# Mutating a nanobody against a DUF429 protein

The target was a DUF429 domain-containing protein from Alphaproteobacteria. The site on it spanned helices and neighbouring loops, with a mix of charged and hydrophobic side chains.

Target sequence: MDLFGGTPAETATVVGLDLTGSAERLSGFCRMRGCEAETTTLGDDSAIIDAVLASEPDLVSIDSPLCLPVGRTKVTDDDPARNEAGILRVSERILKRRGINVYPCLLPSMQKLTERGIRLAAALRNQGLQVIECYPGAAQDIMGIPRKGAGEEWLKLGLSEFGVTGRFKNDKLTHDELDAITCSLVGFFHLAGRTEALGGEGEEPMLVPKI

Starting nanobody: QVQLVESGGGLVQAGGSLRLSCAASGRIDDIRFVGWYRQAPGKQRELVAAISESGNTLYGDFVKGRFTISRGNAKNTVYLQMNSLSVEDTAVYYCAAFSAFRRGHDSDMGDHDLYWGQGTQVTVSS

Computed backbone of the complex, before any changes:
Amino acid sequence: MDLFGGTPAETATVVGLDLTGSAERLSGFCRMRGCEAETTTLGDDSAIIDAVLASEPDLVSIDSPLCLPVGRTKVTDDDPARNEAGILRVSERILKRRGINVYPCLLPSMQKLTERGIRLAAALRNQGLQVIECYPGAAQDIMGIPRKGAGEEWLKLGLSEFGVTGRFKNDKLTHDELDAITCSLVGFFHLAGRTEALGGEGEEPMLVPKI
Amino acid sequence: QVQLVESGGGLVQAGGSLRLSCAASGRIDDIRFVGWYRQAPGKQRELVAAISESGNTLYGDFVKGRFTISRGNAKNTVYLQMNSLSVEDTAVYYCAAFSAFRRGHDSDMGDHDLYWGQGTQVTVSS
Repeated sequence: MDLFGGTPAETATVVGLDLTGSAERLSGFCRMRGCEAETTTLGDDSAIIDAVLASEPDLVSIDSPLCLPVGRTKVTDDDPARNEAGILRVSERILKRRGINVYPCLLPSMQKLTERGIRLAAALRNQGLQVIECYPGAAQDIMGIPRKGAGEEWLKLGLSEFGVTGRFKNDKLTHDELDAITCSLVGFFHLAGRTEALGGEGEEPMLVPKI
Repeated sequence: QVQLVESGGGLVQAGGSLRLSCAASGRIDDIRFVGWYRQAPGKQRELVAAISESGNTLYGDFVKGRFTISRGNAKNTVYLQMNSLSVEDTAVYYCAAFSAFRRGHDSDMGDHDLYWGQGTQVTVSS
């Protein structure tokens, strides 16, 4: 018996990706099949795409902004539209109002990630894959499990509380791998019809679990 | 608005046992996880054991089956049974609790959700 028994999610495969802004900083990758999580870290986009395709997933859940704020044309601060359209999406404003901290998607430190995420999501969708945007911090807050800053062991305990099994229980993983597991879990919530879509018209929806 | 009080520390001979208790008070309905950390002089604080609301547990590698964390019948108390103690177990033991209630702090830092007790001294003599 598991959290998603009796739904399409029960037998699904979901890839969770904790994406970074560059190939030099490895991204967290999780393939979750049923309740069992297998993780690794991957560098460049071709390695990530190959691993996703090899997993044959029903869904890919990516920790990255997958769109610009409506009205923006590029990620950088020299975009003429920046003064009017800003650096925040509606989904991020909603999270802030709910007391869930989130970085603006076009904060300077986020710009490379957002650009990469948009490009990667398009590439995966061109391969016929279903892709969603997830923010593991929001998911962890909503699910009532500790974020990575409280200590990785608390995050492991929280993931186990939701029925996740795998190597992470016994092995040391990176926090990026643990966040990738969270992204996969959000994908299972989504396949089970247990998510809320945040965002305004014209935005990529950010999916958060419904508890 | 959670207070944690440890008890049960003291002096014990090597090979002996102690049982630590952590009692929580205040806004305890949102506590999801409770754990024990320890800190020896000059060392970093390290996780000993943690337990979830549903009874999932985890232990630090150094425990090696010697310690057991458990909940009392009441929601507000957690125990650490320590057996086969050695001098390396000498430390101040701290209770910690994670609350699910969001308080509008920086979400990526995580450690704002932990509450700490004042600690109880465990001293293992040879």

Nothing here was measured: both the structures and the outcomes are computed predictions. Each round mutated the parent, meaning the best design so far. Numbering is sequential along each chain, and residues belong to the nanobody unless labelled as the target's.

In the starting model, F33, Y37, A50, A96 and L114 surrounded target W154. S52, S54 and N56 in CDR2 hydrogen-bonded to target E161, while F98 in CDR3 lay against target I145 and P146.

## Round 1: D108E

D108E left computed binding about level and was not kept. In CDR3, D108 had only grazed target R147, and the longer glutamate found no steady partner.

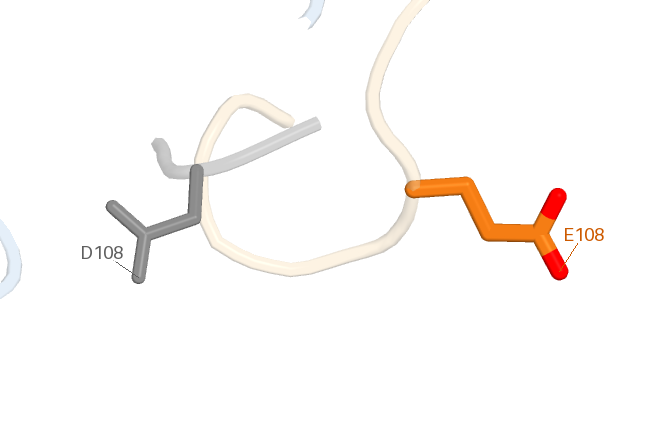
D108E, with the old binder overlaid on the new pose, the old side chain gray and the new one orange; target residues, blue in close-ups, are too distant to appear. These views use one predicted model apiece and draw its polar contacts as dashes; the text goes by what most predictions agree on, which may be fewer bonds.

## Round 2: A50F, R102T, H105Q

With A50F, R102T and H105Q, computed binding went down sharply. No reliable pose emerged to explain why. In the parent, A50 had touched target W154, and R102 had hydrogen-bonded to the backbone of target R98, so crowding or a lost bond may have contributed.

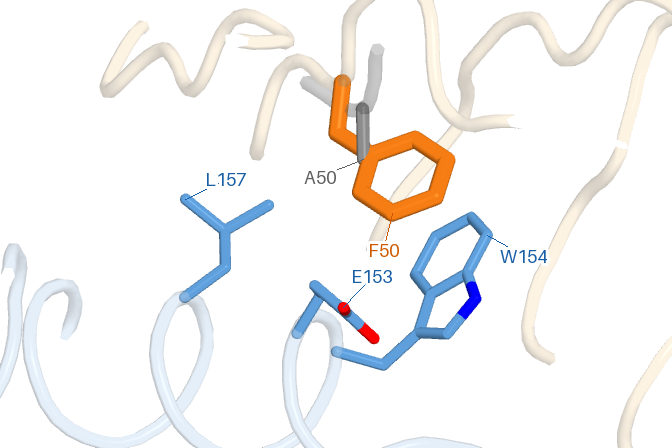
A50F beside target E153, W154 and L157.

## Round 3: L58I, H105D, D111V

Computed binding held roughly steady after L58I, H105D and D111V, so the parent stayed. Isoleucine 58 met target E153 as leucine had, and neither D105 nor V111 made lasting contact. The pose shifted, and N56 and H112 gained hydrogen bonds without a net benefit.

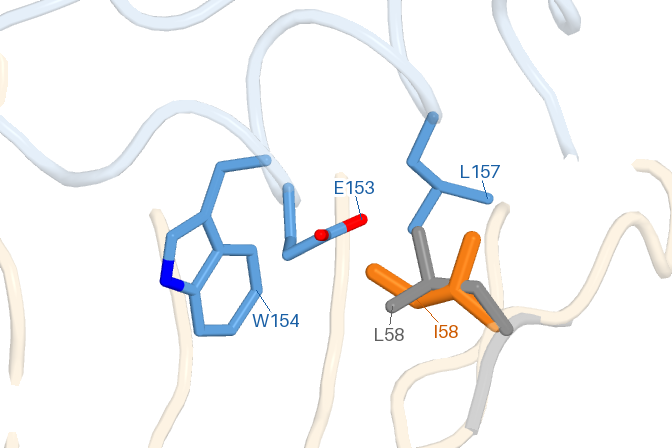
L58I with target E153, W154 and L157.

## Round 4: L58I, G110Y, L114W

L58I, G110Y and L114W sent computed binding up, and this design became the parent. The pose shifted, and where glycine 110 had only skimmed the surface, tyrosine lay against target R98, I100 and I142, its backbone hydrogen-bonded to that of target R98. I58 reached beyond target E153 to K156 and L157. W114 kept the contact with target W154 and traded target A150 for P146.

Covering more nonpolar surface plausibly helped, though no single mutation can take the credit.

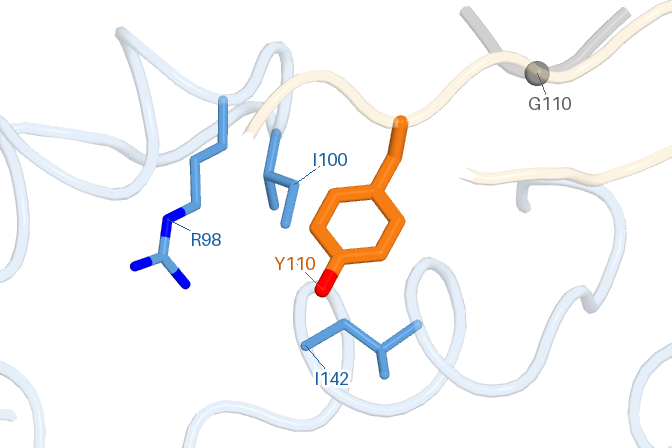
G110Y with target R98, I100 and I142, the old binder overlaid on the new pose.

## Round 5: F33D, G35D, T57N

After F33D, G35D and T57N, computed binding went far down. The variant could not be placed with confidence. In CDR1, F33 had covered target P146, W154, L157 and G158, with G35 just beside target W154. Burying carboxylates in that greasy patch would probably cost them their water with little in return.

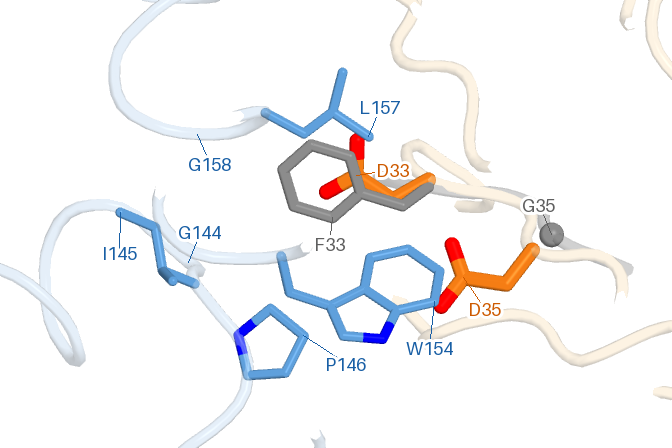
F33D and G35D, overlaid on the earlier pose, near target P146, W154, L157 and G158.

## Round 6: A50F

On its own, A50F brought computed binding down. Phenylalanine touched target W154 just as alanine had, so the contacts do not explain the drop. One possibility is that this CDR2 position leaves too little room for a ring.

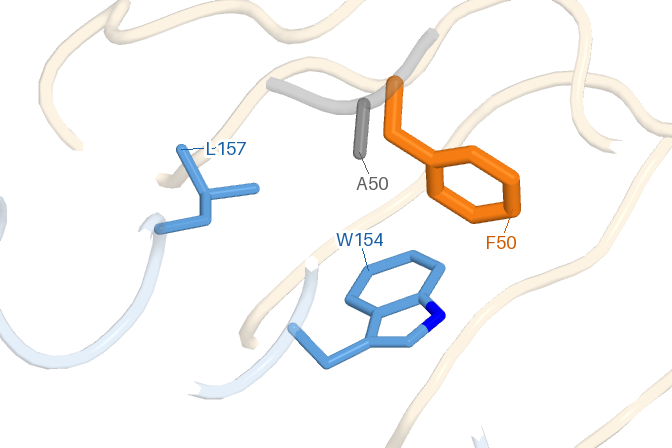
A50F next to target W154 and L157.

## Round 7: E53H, F98Y, H112Y

Computed binding went down with E53H, F98Y and H112Y. H53 removed a negative charge near target E161, and Y98 added contact with target G144. However, Y112 gave up histidine's hydrogen bond to the backbone of target D141, and Y110 lost its packing against target R98, I100 and I142. Those CDR3 losses may have outweighed any gains.

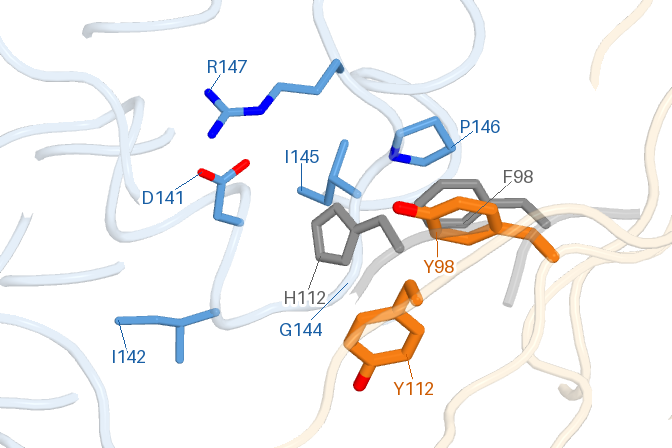
H112Y and F98Y with target D141, G144, I145 and P146.

## Round 8: F33V, F98L, Y110M

F33V, F98L and Y110M drove computed binding steeply down. V33 still reached target W154 and L157 but no longer P146 or G158, while L98 and M110 had no stable contacts. The pose moved as well. These aromatic rings had apparently covered surface that their aliphatic replacements could not.

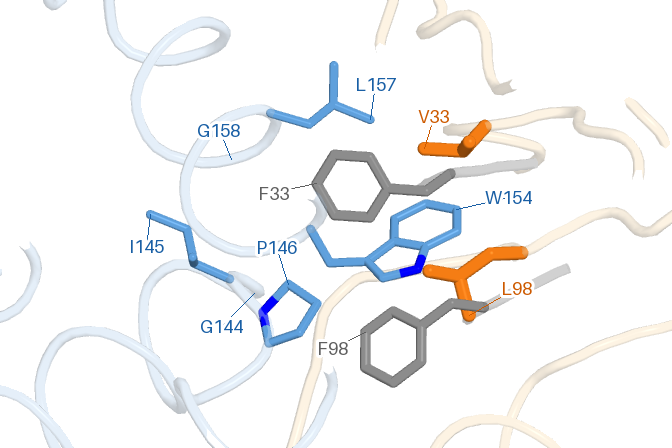
F33V and F98L among target I145, P146, W154 and L157.

## Round 9: R32L, G35P, Y110R

The combination of R32L, G35P and Y110R took computed binding far down, leaving no trustworthy pose. Leucine's side chain could not replace R32's hydrogen bond to the backbone of target M143. Proline may also have distorted the strand at 35, and arginine at 110 may have been repelled by target R98.

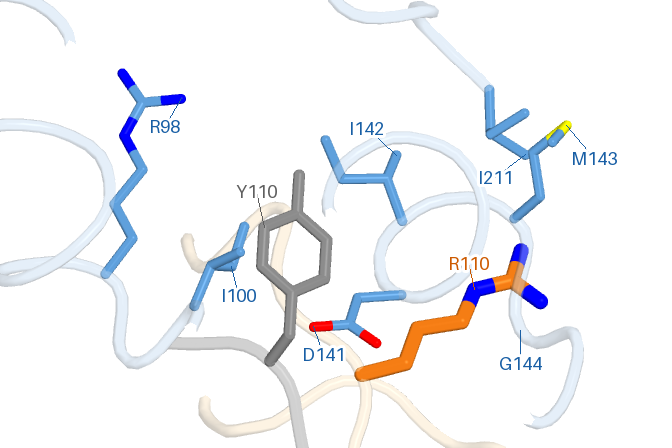
Y110R with target R98, I100, D141 and I142.

## Round 10: E53K, M109W, W114L

With E53K, M109W and W114L, computed binding went down. K53 formed no salt bridge with nearby target E161. W109 gained a hydrogen bond to the backbone of target R98 and contact with target I100, but L114 no longer reached target P146. Hydrogen bonds from the S54 backbone and from H112 also disappeared, so the cost may have been spread across the interface.

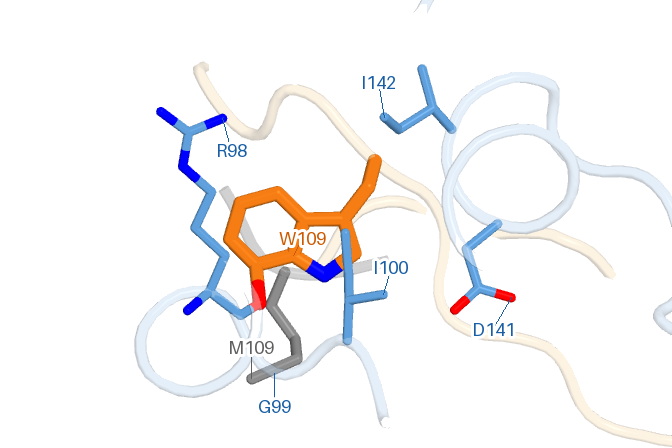
M109W near target R98, G99 and I100, the old binder overlaid on the new pose.

## Round 11: F98Y

Computed binding went up with F98Y alone, and the mutation was carried forward. Tyrosine kept the ring's contacts with target I145 and P146 and extended them to G144, while W114 picked up target A150. A ring with a polar tip may suit this loop's mix of backbone and nonpolar side chains.

Round 7 had the same parent, so its drop probably came from E53H, H112Y or their interplay with Y98.

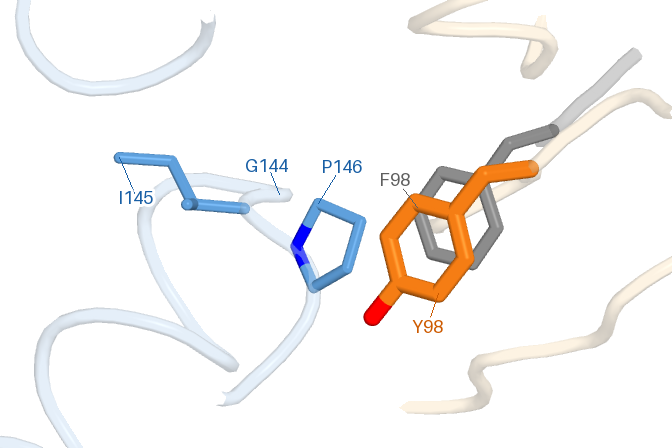
F98Y against target G144, I145 and P146.

## Round 12: R32K, S52N, I58L

R32K, S52N and I58L pushed computed binding down a long way. Contacts at 32 and 58 were essentially unchanged. N52, however, lost serine's hydrogen bond to target E161, and N56 lost its own. The larger amide probably disturbed the tight arrangement of donors around that carboxylate, although it was not tested alone.

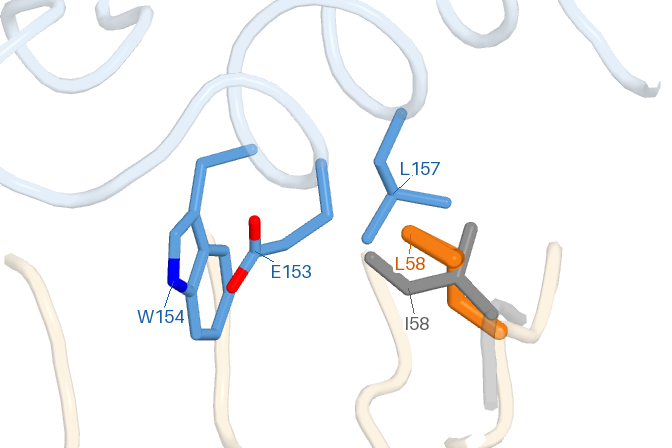
I58L beside target E153, W154 and L157.

## Round 13: Y110V, H112V, W114R

Y110V, H112V and W114R sent computed binding sharply down. In a shifted pose, both valines sat against target G144, and position 110 had left target R98, I100 and I142. R114 only brushed target A150 and W154, where tryptophan had packed. New hydrogen bonds to the target backbone seemingly could not make up for the lost rings.

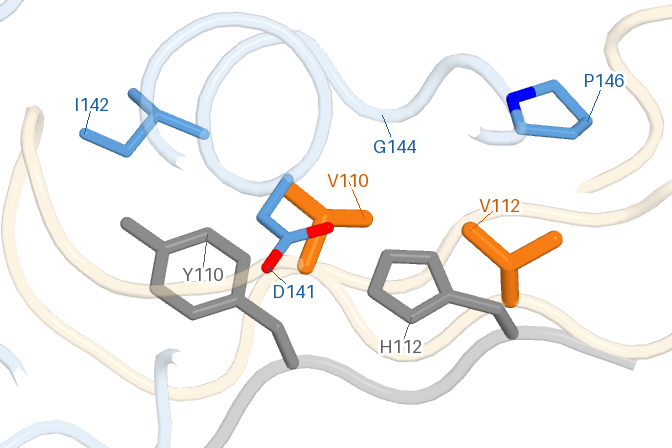
Y110V and H112V with target D141, I142, G144 and P146, the old binder overlaid on the new pose.

## Round 14: H112N

H112N made little difference to computed binding and was not adopted. Histidine had rested against target D141, whereas asparagine hydrogen-bonded to its backbone, apparently an even trade.

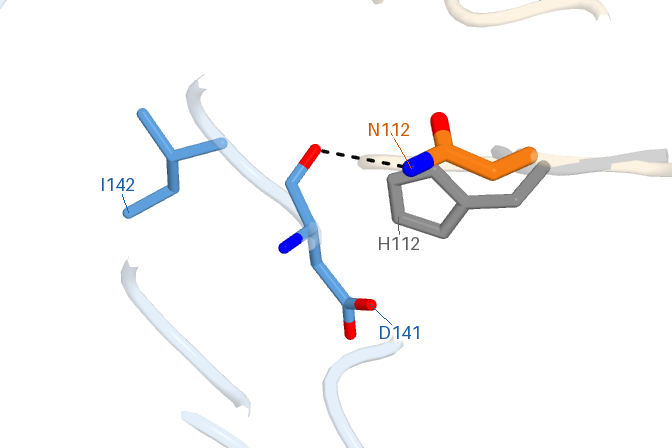
H112N next to target D141 and I142.

## Round 15: F33I, Y98F, H112Y

Computed binding went down heavily under F33I, Y98F and H112Y. Like valine before it, I33 missed target P146 and G158, and N56 lost its hydrogen bond to target E161. F98 kept its loop contacts, and Y112 bonded to the backbone of target D141. Losing the ring at 33 is a plausible cause, but this round also undid the helpful F98Y.

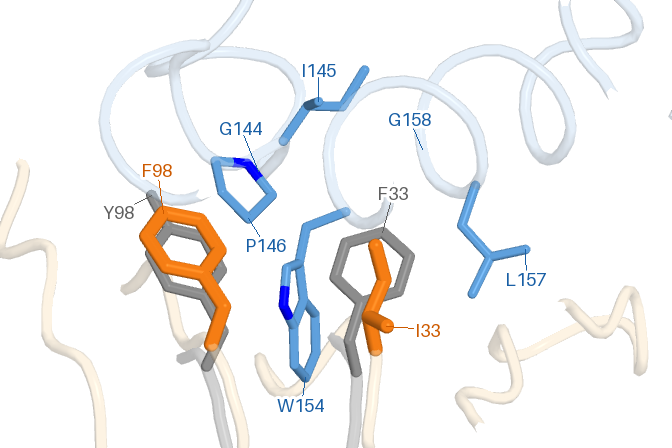
F33I and Y98F with target I145, P146, W154, L157 and G158.

## Round 16: R32L, N56S, R102K

Together, R32L, N56S and R102K moved computed binding down. L32 settled against target G144, and position 102 had no steady partner before or after. The shorter S56 lost asparagine's packing against target S160 and its hydrogen bond to target E161, the likeliest source of the drop.

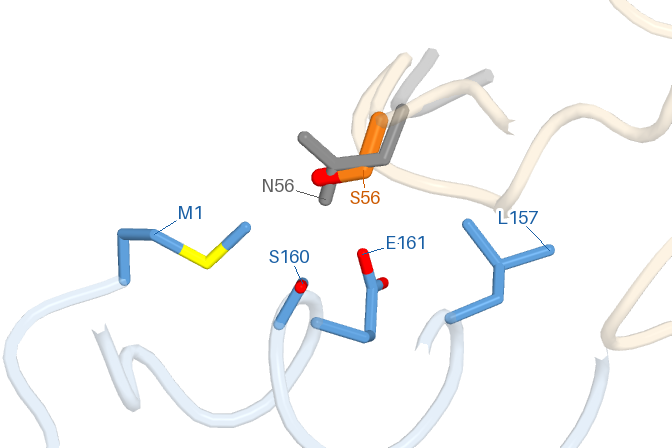
N56S near target L157, S160 and E161.

## Round 17: Y98H

After Y98H, computed binding was about unchanged, and the parent kept tyrosine. Histidine retained target P146 but not G144 or I145, while H112 gained contact with target G144 and R147. Tyrosine's earlier advantage may therefore have owed more to being a polar ring than to any particular contact.

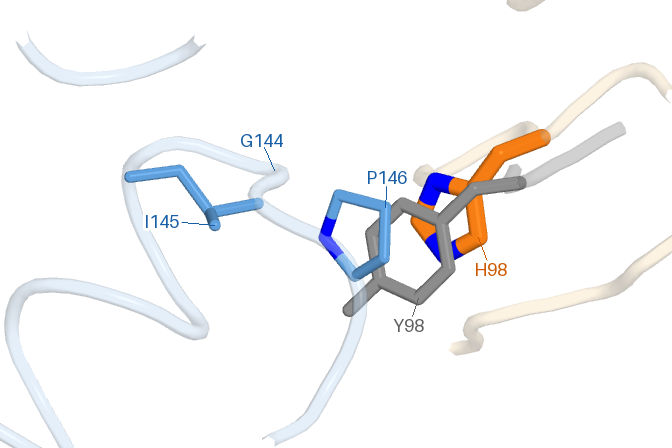
Y98H with target G144, I145 and P146.

## Round 18: V34T, S54G, M109V

With V34T, S54G and M109V, computed binding went up, and all three were kept. T34 grazed target W154 as valine had. G54 kept the backbone hydrogen bond to target E161 but lost the side-chain one, and V109 stayed against target R98 while leaving target G99. H112 also stopped packing against target D141. These contacts do not account for the gain.

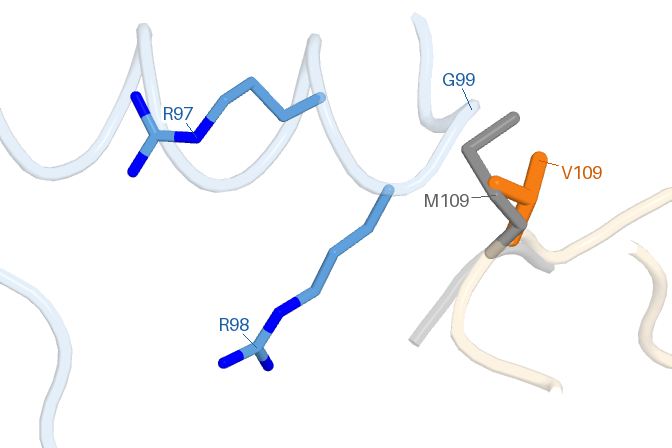
M109V beside target R97, R98 and G99.

## The final design

Round 18 gave the best design, with predicted binding far above the start. It carried V34T, S54G, L58I, F98Y, M109V, G110Y and L114W.

Final sequence: QVQLVESGGGLVQAGGSLRLSCAASGRIDDIRFTGWYRQAPGKQRELVAAISEGGNTIYGDFVKGRFTISRGNAKNTVYLQMNSLSVEDTAVYYCAAYSAFRRGHDSDVYDHDWYWGQGTQVTVSS

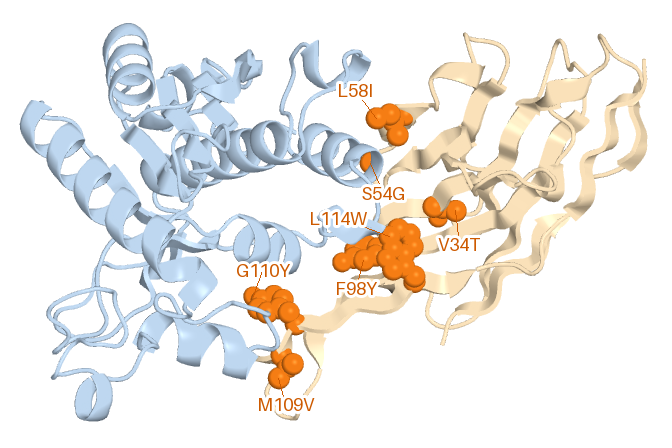
The final complex, with the target pale blue, the nanobody pale orange and the side chains that differ from the start as orange spheres.

## What this target wants from a binder

The predictions favored a largely hydrophobic cradle for target W154, built from F33, A50, W114 and the framework residues Y37 and L47, with I58 alongside on the same target helix. Position 50 did better small, and every design that lost the ring at 33 or 114 fared worse, though always alongside other mutations.

Along the target's loops, they favored aromatic side chains in CDR3: tyrosine or histidine at 98 against target P146, and Y110 across target R98, I100 and I142. At target E161, they favored compact hydrogen-bond donors, namely S52, N56 and the backbone of residue 54. Positions 108 and 112 tolerated glutamate and asparagine, respectively.

The predictions argue against bulk at 50 and, less directly, against charged side chains facing target W154, aliphatic replacements for the interface rings, and changes in side-chain length at 52 or 56.